# Reading a minibinder interface on GTP-dependent dephospho-CoA kinase

A proline on a β-strand sits at the heart of this site on GTP-dependent dephospho-CoA kinase from Candidatus Thermoplasmatota. Near it lie nonpolar strand residues, acidic loops and an arginine-rich helix.

Target sequence: MPSRSYEPPKRLALTPELVPLLRGEPPVFIRDECFPGSVTSGEGVVAVGDAVTKVLLDSGVVPSVAVVDGRTKRGPFEWGSQLEAFPRRIECRNRAGGIDRELWVAVRNALSSPPCLVLVEGEEDMAAIPAILEAEEGTLVLYGIPDRGVGVIPVSRRSKERAWRIVEGMVVEDGP

Starting design, a 74-residue helical minibinder: MREEVEELADVLREKFKNDEEYQDSIDELAVIAVRYAKRHGIDPKEFIEEFKEASAEEVKELLDKMIEAYERGR

In silico complex, binder last:
């Protein structure tokens, strides 16, 4: 298990063998019509994805960390002034199919002084892995499941162990 | 909250030490249970002591109810 001083490689890339591990059932699931319901405070909450973040902000709940796509969405939908709820903002890039060091470091930094918005150019959903590994136990990592609801990963020793096993299975691309 | 989660998780791991399938969920259940206690104004210390005294079946039933409540927005 890595310590808090873990140094992420330049890039960790998924392999086809790891994809099923990422698509498993969440430990806790909240249907769209029930969300955010029991999530009444943003303290210790990491929201990964635009839809989850928007619902929380619409409800007046500012998560400790939100990780969203930095691109203008593919339609007129905009955040308006909602992202101004975050006093800090970190921009980073992350290529699809993996975790670039930029993303890992951004998530670590965001967690160090919340609330913080992480704006990702590229794909943000892999941020859940560094979020689980970097956050303290008791944190909730929330992510959207299209057309169903919200997956909730309580950060714990076990969830960190599972996340670390995924990282260990990823391909290190530190190239010279 | 980390300390309370770790303490409750230890209690649950011992109580369910012979239930390998349930062991996989215990640490995550501990997080939800501690958050439930805090959200409802229940002293986490008092809560953990109740779990120590209850039977494994009673604890499992209580945890199931807490998860259901959480998922339904309560």

The binder's second helix lies across that proline, Pro154, while its fourth helix meets the target around Val28 and Ser38. Every structure and binding outcome here comes from computation rather than experiment. Edits always refer to the binder, and each variant is made from the running best and compared with it.

## Helix 2 and the target's arginines

D24P replaces an aspartate in helix 2 that forms a salt bridge with target Arg158 and a backbone hydrogen bond with target Arg162. Predicted binding is far weaker, and the starting design stays. The variant cannot be placed reliably on the target. Proline removes the charge and lacks the amide hydrogen used in helical hydrogen bonding, so either lost attraction or a disturbed helix could be responsible.

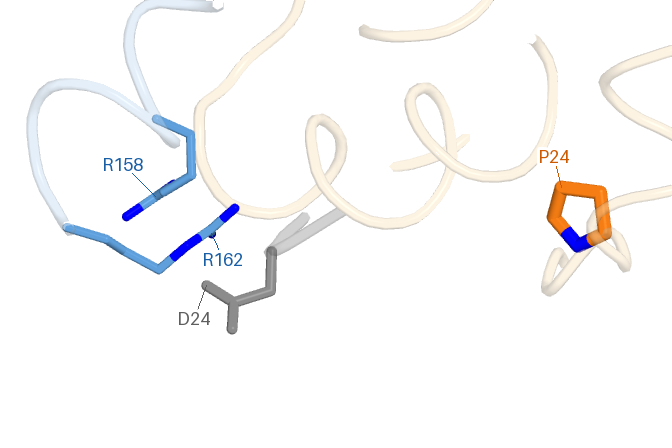
D24P laid onto the earlier design's pose, with the old side chain gray, the new one orange, and target Arg158 and Arg162 blue. Here and below, any dashes link polar atoms that lie close in one sampled model; the text follows the consensus of the predictions, so the two can differ.

E28D shortens a glutamate that rests against target Pro27 and Pro154 and pairs with Arg162. The edit is predicted to be helpful and joins the running best. Binder Asp28 leaves Pro27, keeps the other two partners and adds a hydrogen bond to target Ser156. Elsewhere, binder Arg74 gains a backbone hydrogen bond with target Ser38, while binder Arg35 loses its bond to target Gly44. The shorter side chain probably sets the same charge where it can also reach the serine.

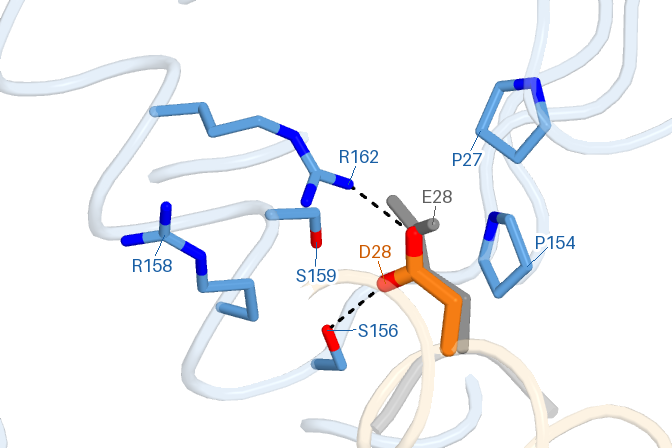
E28D among target Pro27, Pro154, Ser156 and Arg162.

## Helix 4, the tail and the middle of helix 2

I67V/A69G trims two residues in helix 4. Binder Ile67 only grazes target Val28, and binder Ala69 has a backbone hydrogen bond with target Ser38. Predicted binding is stronger, so both edits carry forward. Val67 makes no lasting target contact, Gly69 keeps the backbone bond, and binder Asp27 picks up a hydrogen bond to the backbone of target Arg158. The local contacts do not explain the gain, and neither edit can be credited alone.

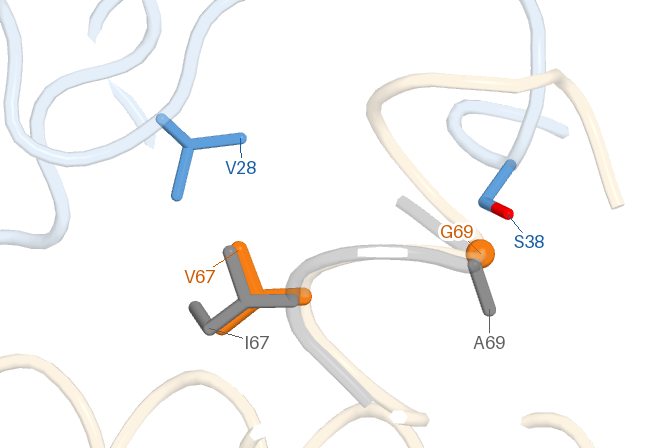
I67V/A69G beside target Val28 and Ser38.

D28G/R35L changes two charged residues in helix 2. Binder Asp28 contacts target Pro154 and Ser156, while binder Arg35 lies against target Leu140 and hydrogen-bonds to the backbones of Glu43 and Gly138. The pair is predicted to be very harmful and is dropped. No dependable binding arrangement emerges. Neither new side chain can form hydrogen bonds, and glycine may also loosen the helix, but the shares of the two edits are unknown.

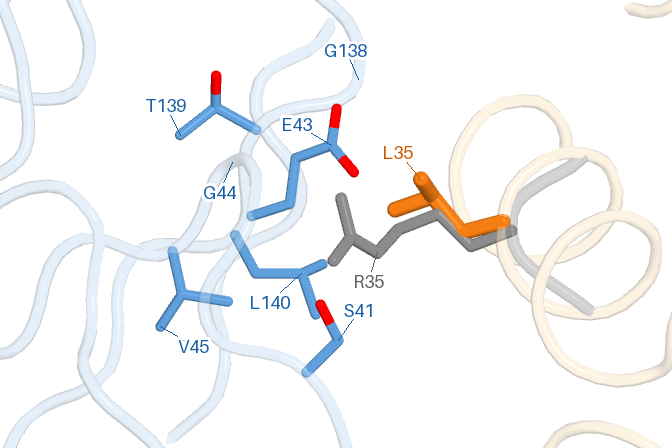
R35L laid onto the earlier design's pose, near target Glu43, Gly44, Gly138 and Leu140.

R74Q alters the binder's C-terminal residue, which has a backbone hydrogen bond with target Ser38. Predicted binding is about the same, and the running best keeps its arginine. Gln74 makes the same bond, and binder Arg35 regains its link to target Gly44. A contact made through the main chain plausibly depends little on the side chain.

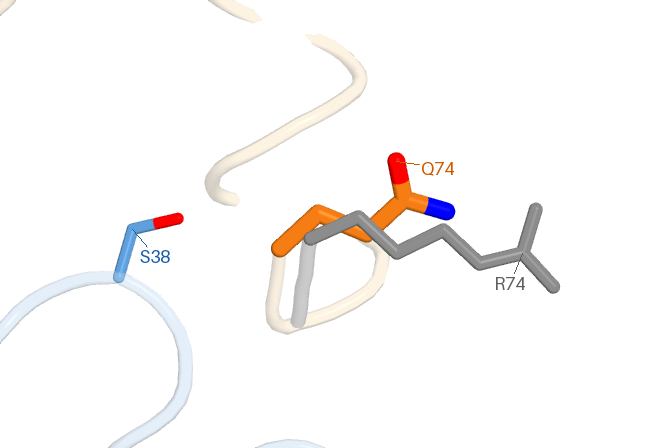
R74Q next to target Ser38.

V31Y puts an aromatic ring in place of a helix 2 valine nestled against target Gly138, Pro154 and Ser156. The result is much weaker predicted binding, and valine stays. The modelling finds no convincing placement for this variant. The helix approaches the target closely here, so tyrosine is probably too large to fit.

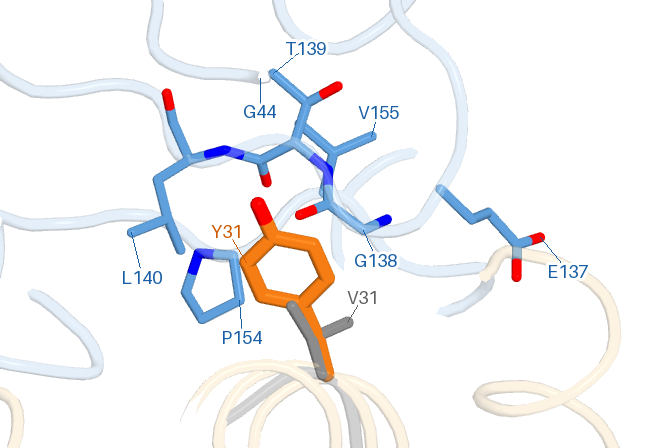
V31Y laid onto the earlier design's pose, with target Gly138, Leu140 and Pro154.

## Helix 1 and the surroundings of target Pro154

V5Y makes the same substitution in helix 1, where the valine only brushes target Glu137 and Gly138. It is predicted to be harmful and is not kept. Tyr5 settles against both residues, and binder Asp24 gains a backbone hydrogen bond with target Arg162. However, binder Met1 leaves target Gly138, and binder Asp27 loses its bond to target Arg158. The ring may make its contacts by nudging the binder out of others.

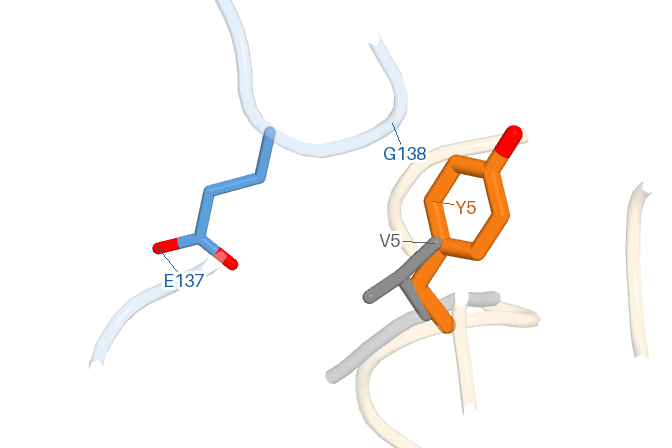
V5Y beside target Glu137 and Gly138.

D28E restores the original glutamate where the aspartate touches target Pro154 and hydrogen-bonds to Ser156. Predicted binding is weaker, so binder Asp28 remains. Glu28 reaches target Pro27 and Pro154 but misses the serine, and binder Asp27 again loses its bond to target Arg158. New contacts from binder Met1, Glu6 and Arg35 do not compensate. Together with E28D, this suggests that side-chain length matters even when charge is unchanged.

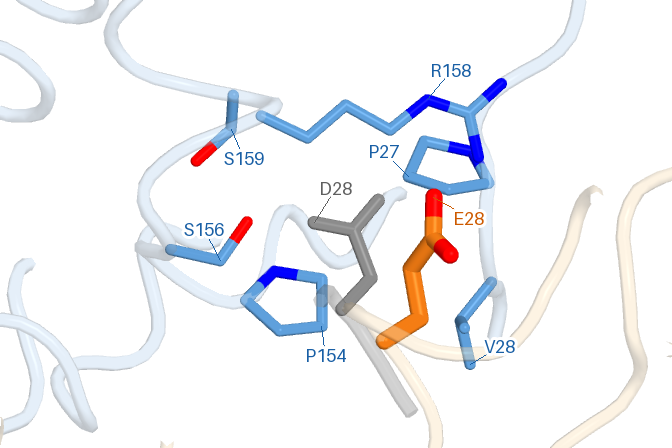
D28E among target Pro27, Pro154, Ser156 and Arg158.

I32Q/R39Q introduces two glutamines into helix 2. Binder Ile32 sits against target Val28 and Pro154, whereas binder Arg39 has only glancing contact with target Ser38 and Thr40. Predicted binding falls sharply, and neither edit is retained. The variant has no well-defined position on the target. Putting a polar amide against nonpolar surface at position 32 seems the likelier cause, although that edit is not tested alone.

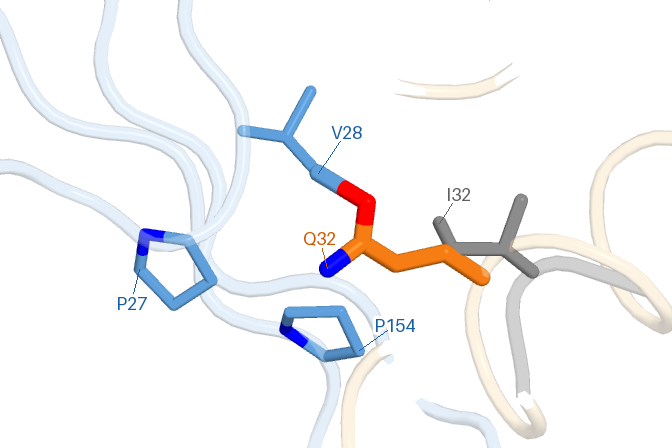
I32Q with target Pro27, Val28 and Pro154.

## The nonpolar patch and the neighbouring helix 2

Y70F removes the hydroxyl from a helix 4 tyrosine lying against target Val28, Ser38, Val39 and Leu140. With stronger predicted binding, this variant becomes the running best. Phe70 touches target Val28, Ser38, Leu140 and now Val152, and its backbone hydrogen-bonds with Ser38. Binder Arg35 also bonds to target Gly44, and binder Arg39 closes against target Ser38. This largely nonpolar patch probably favors a side chain with no polar group to bury.

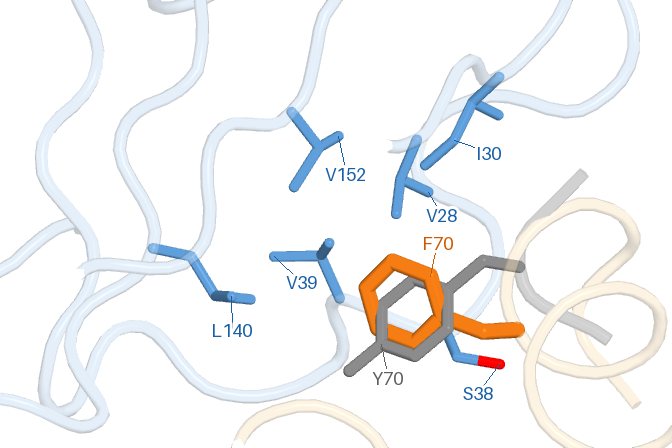
Y70F among target Val28, Ile30, Ser38, Val39, Leu140 and Val152.

K38R/F70V exchanges that ring for a small branched side chain and also replaces binder Lys38, a helix 2 salt-bridge partner of target Glu43. The pair is predicted to be harmless but offers no clear gain, so the running best stands. Arg38 has no stable partner. Val70 keeps target Val28 and a main-chain bond with Ser38, while binder Val31 gains target Ser156 and binder Ile32 loses target Val28. The contacts do not explain why these losses cost so little, though valine does keep position 70 nonpolar.

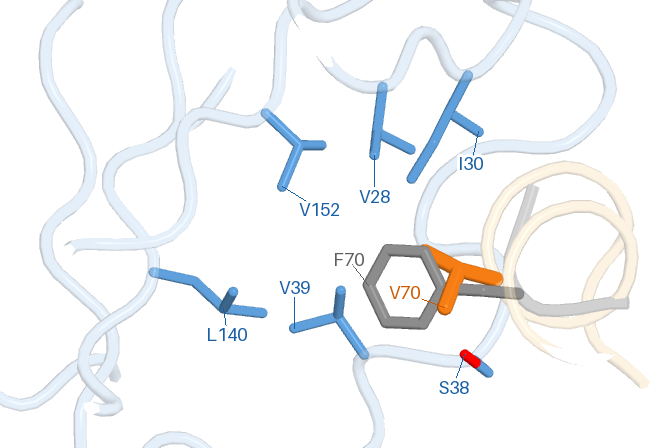
F70V with target Val28, Ser38, Leu140 and Val152.

D28A/R39M removes two charges from helix 2. Binder Asp28 engages target Pro154, Ser156 and Arg162, and binder Arg39 leans on target Ser38. Predicted binding is far weaker, and the variant is set aside. Ala28 still touches Pro154 but makes neither the hydrogen bond nor the salt bridge, and Met39 only skims target Ser38 and Thr40. Binder Phe70 also loses target Leu140. Loss of the carboxylate would fit the other results at position 28, but R39M may contribute.

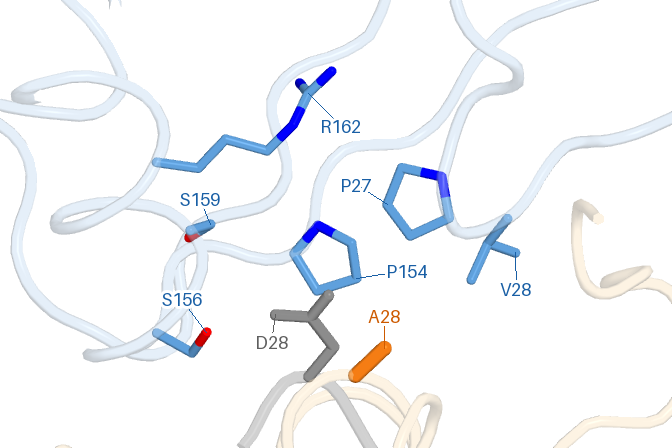
D28A near target Pro154, Ser156 and Arg162.

## The acidic loop, the nonpolar patch and the basic helix

V5Y comes up again, now in the design carrying Phe70, with the valine still in light contact with target Glu137 and Gly138. Predicted binding is weaker, and valine is retained. Tyrosine again lies against both residues at the expense of the binder's Met1 contact and Asp27 hydrogen bond. Binder Arg39 gains a bond to target Ser38, but binder Phe70 loses target Val152. The repetition supports the idea that bulk here shifts the wider interface.

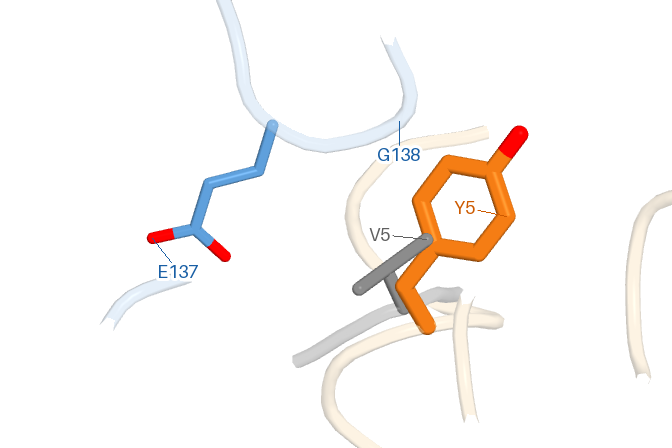
V5Y shown against target Glu137 and Gly138.

E6S replaces a helix 1 glutamate that presses against target Glu137, bringing two negative charges together. Predicted binding is essentially unchanged, and the edit is not adopted. Ser6 has no persistent target contact, and binder Phe70 loses its backbone-to-backbone bond with target Ser38. Any relief from repulsion may be offset by the lost contacts.

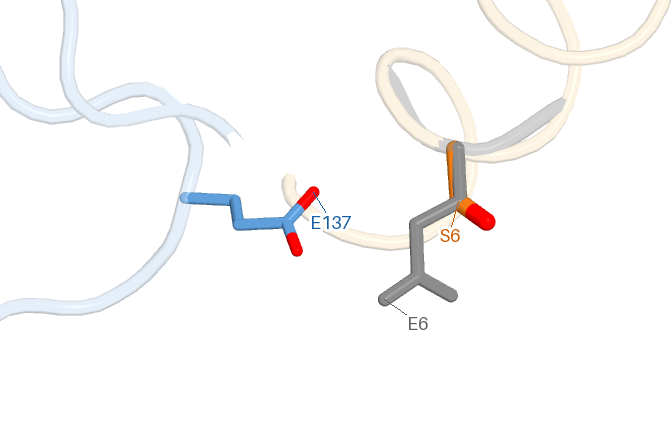
E6S next to target Glu137.

F70H swaps rings at the helix 4 position that touches target Val28, Ser38, Leu140 and Val152. The edit is predicted to be very harmful, so phenylalanine stays. His70 contacts only target Val28 and Ile30, without the backbone bonds to Ser38. Binder Glu71 loses its hold on target Val28 and Phe29, and binder Asp27 its bond to target Arg158. Since the variant with the smaller valine is tolerated, histidine's polarity is a likelier explanation than its size.

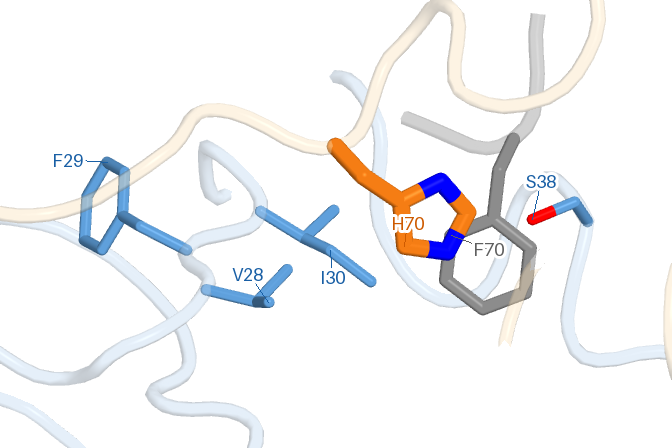
F70H with the old binder laid onto the new pose, beside target Val28, Phe29, Ile30 and Ser38.

E6I/D24E makes the glutamate beside target Glu137 nonpolar and lengthens the helix 2 aspartate paired with target Arg158. Predicted binding is stronger, and both edits enter the running best. Ile6 lightly touches target Glu137 and Arg157, while Glu24 keeps the salt bridge and adds a backbone hydrogen bond with target Arg162. New salt bridges join binder Arg2 to target Glu137 and binder Asp10 to target Arg157. Better charge matching along helix 1 may explain the gain, though the two edits cannot be separated.

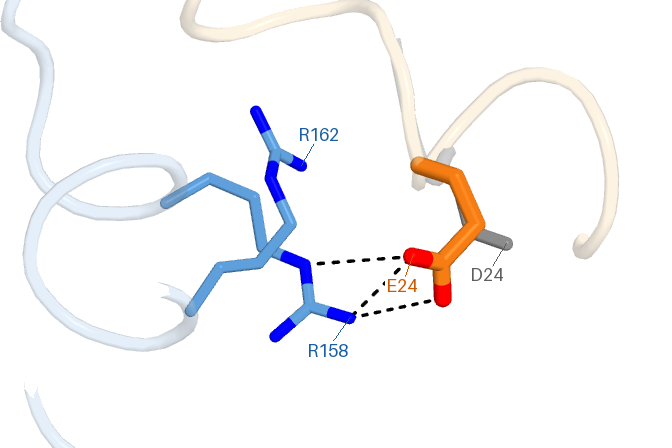
D24E with target Arg158 and Arg162.

## What the target wants from a binder

The best design overall carries E6I/D24E/E28D/I67V/A69G/Y70F. Its predicted binding is far stronger than the starting design's, and its interface is modelled with confidence.

Final sequence: MREEVIELADVLREKFKNDEEYQESIDDLAVIAVRYAKRHGIDPKEFIEEFKEASAEEVKELLDKMVEGFERGR

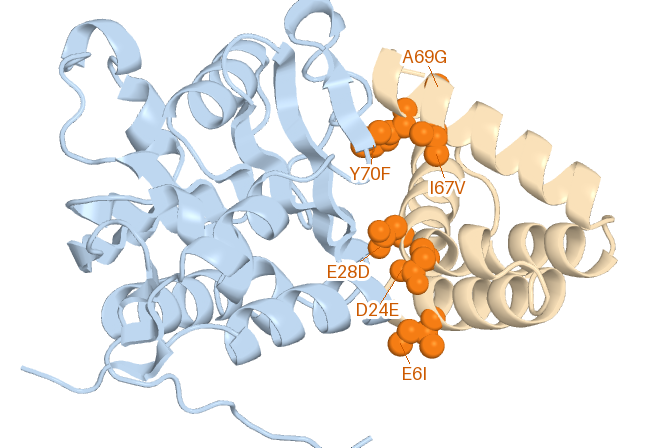
The whole final complex, with the target pale blue, the binder pale orange and the side chains that differ from the start as orange spheres.

The predictions favor a second helix whose chemistry follows the target surface. Acidic residues at binder positions 24 and 28 meet target Arg158 and Arg162, with aspartate preferred at 28, where it also bonds to target Ser156. Nonpolar binder Val31 and Ile32 cover target Pro154, and binder Arg35 donates hydrogen bonds to the target backbone, although the evidence for positions 32 and 35 comes from paired edits.

On helix 4, the predictions favor a nonpolar residue at position 70, with phenylalanine ahead of tyrosine and far ahead of histidine. On helix 1, charges complementary to target Glu137 and Arg157 appear useful, though removing the like charge at position 6 is not enough by itself. The changes to avoid are proline at 24, tyrosine at 5 or 31, a polar ring at 70, and combinations that strip the acid from 28 or make 32 polar.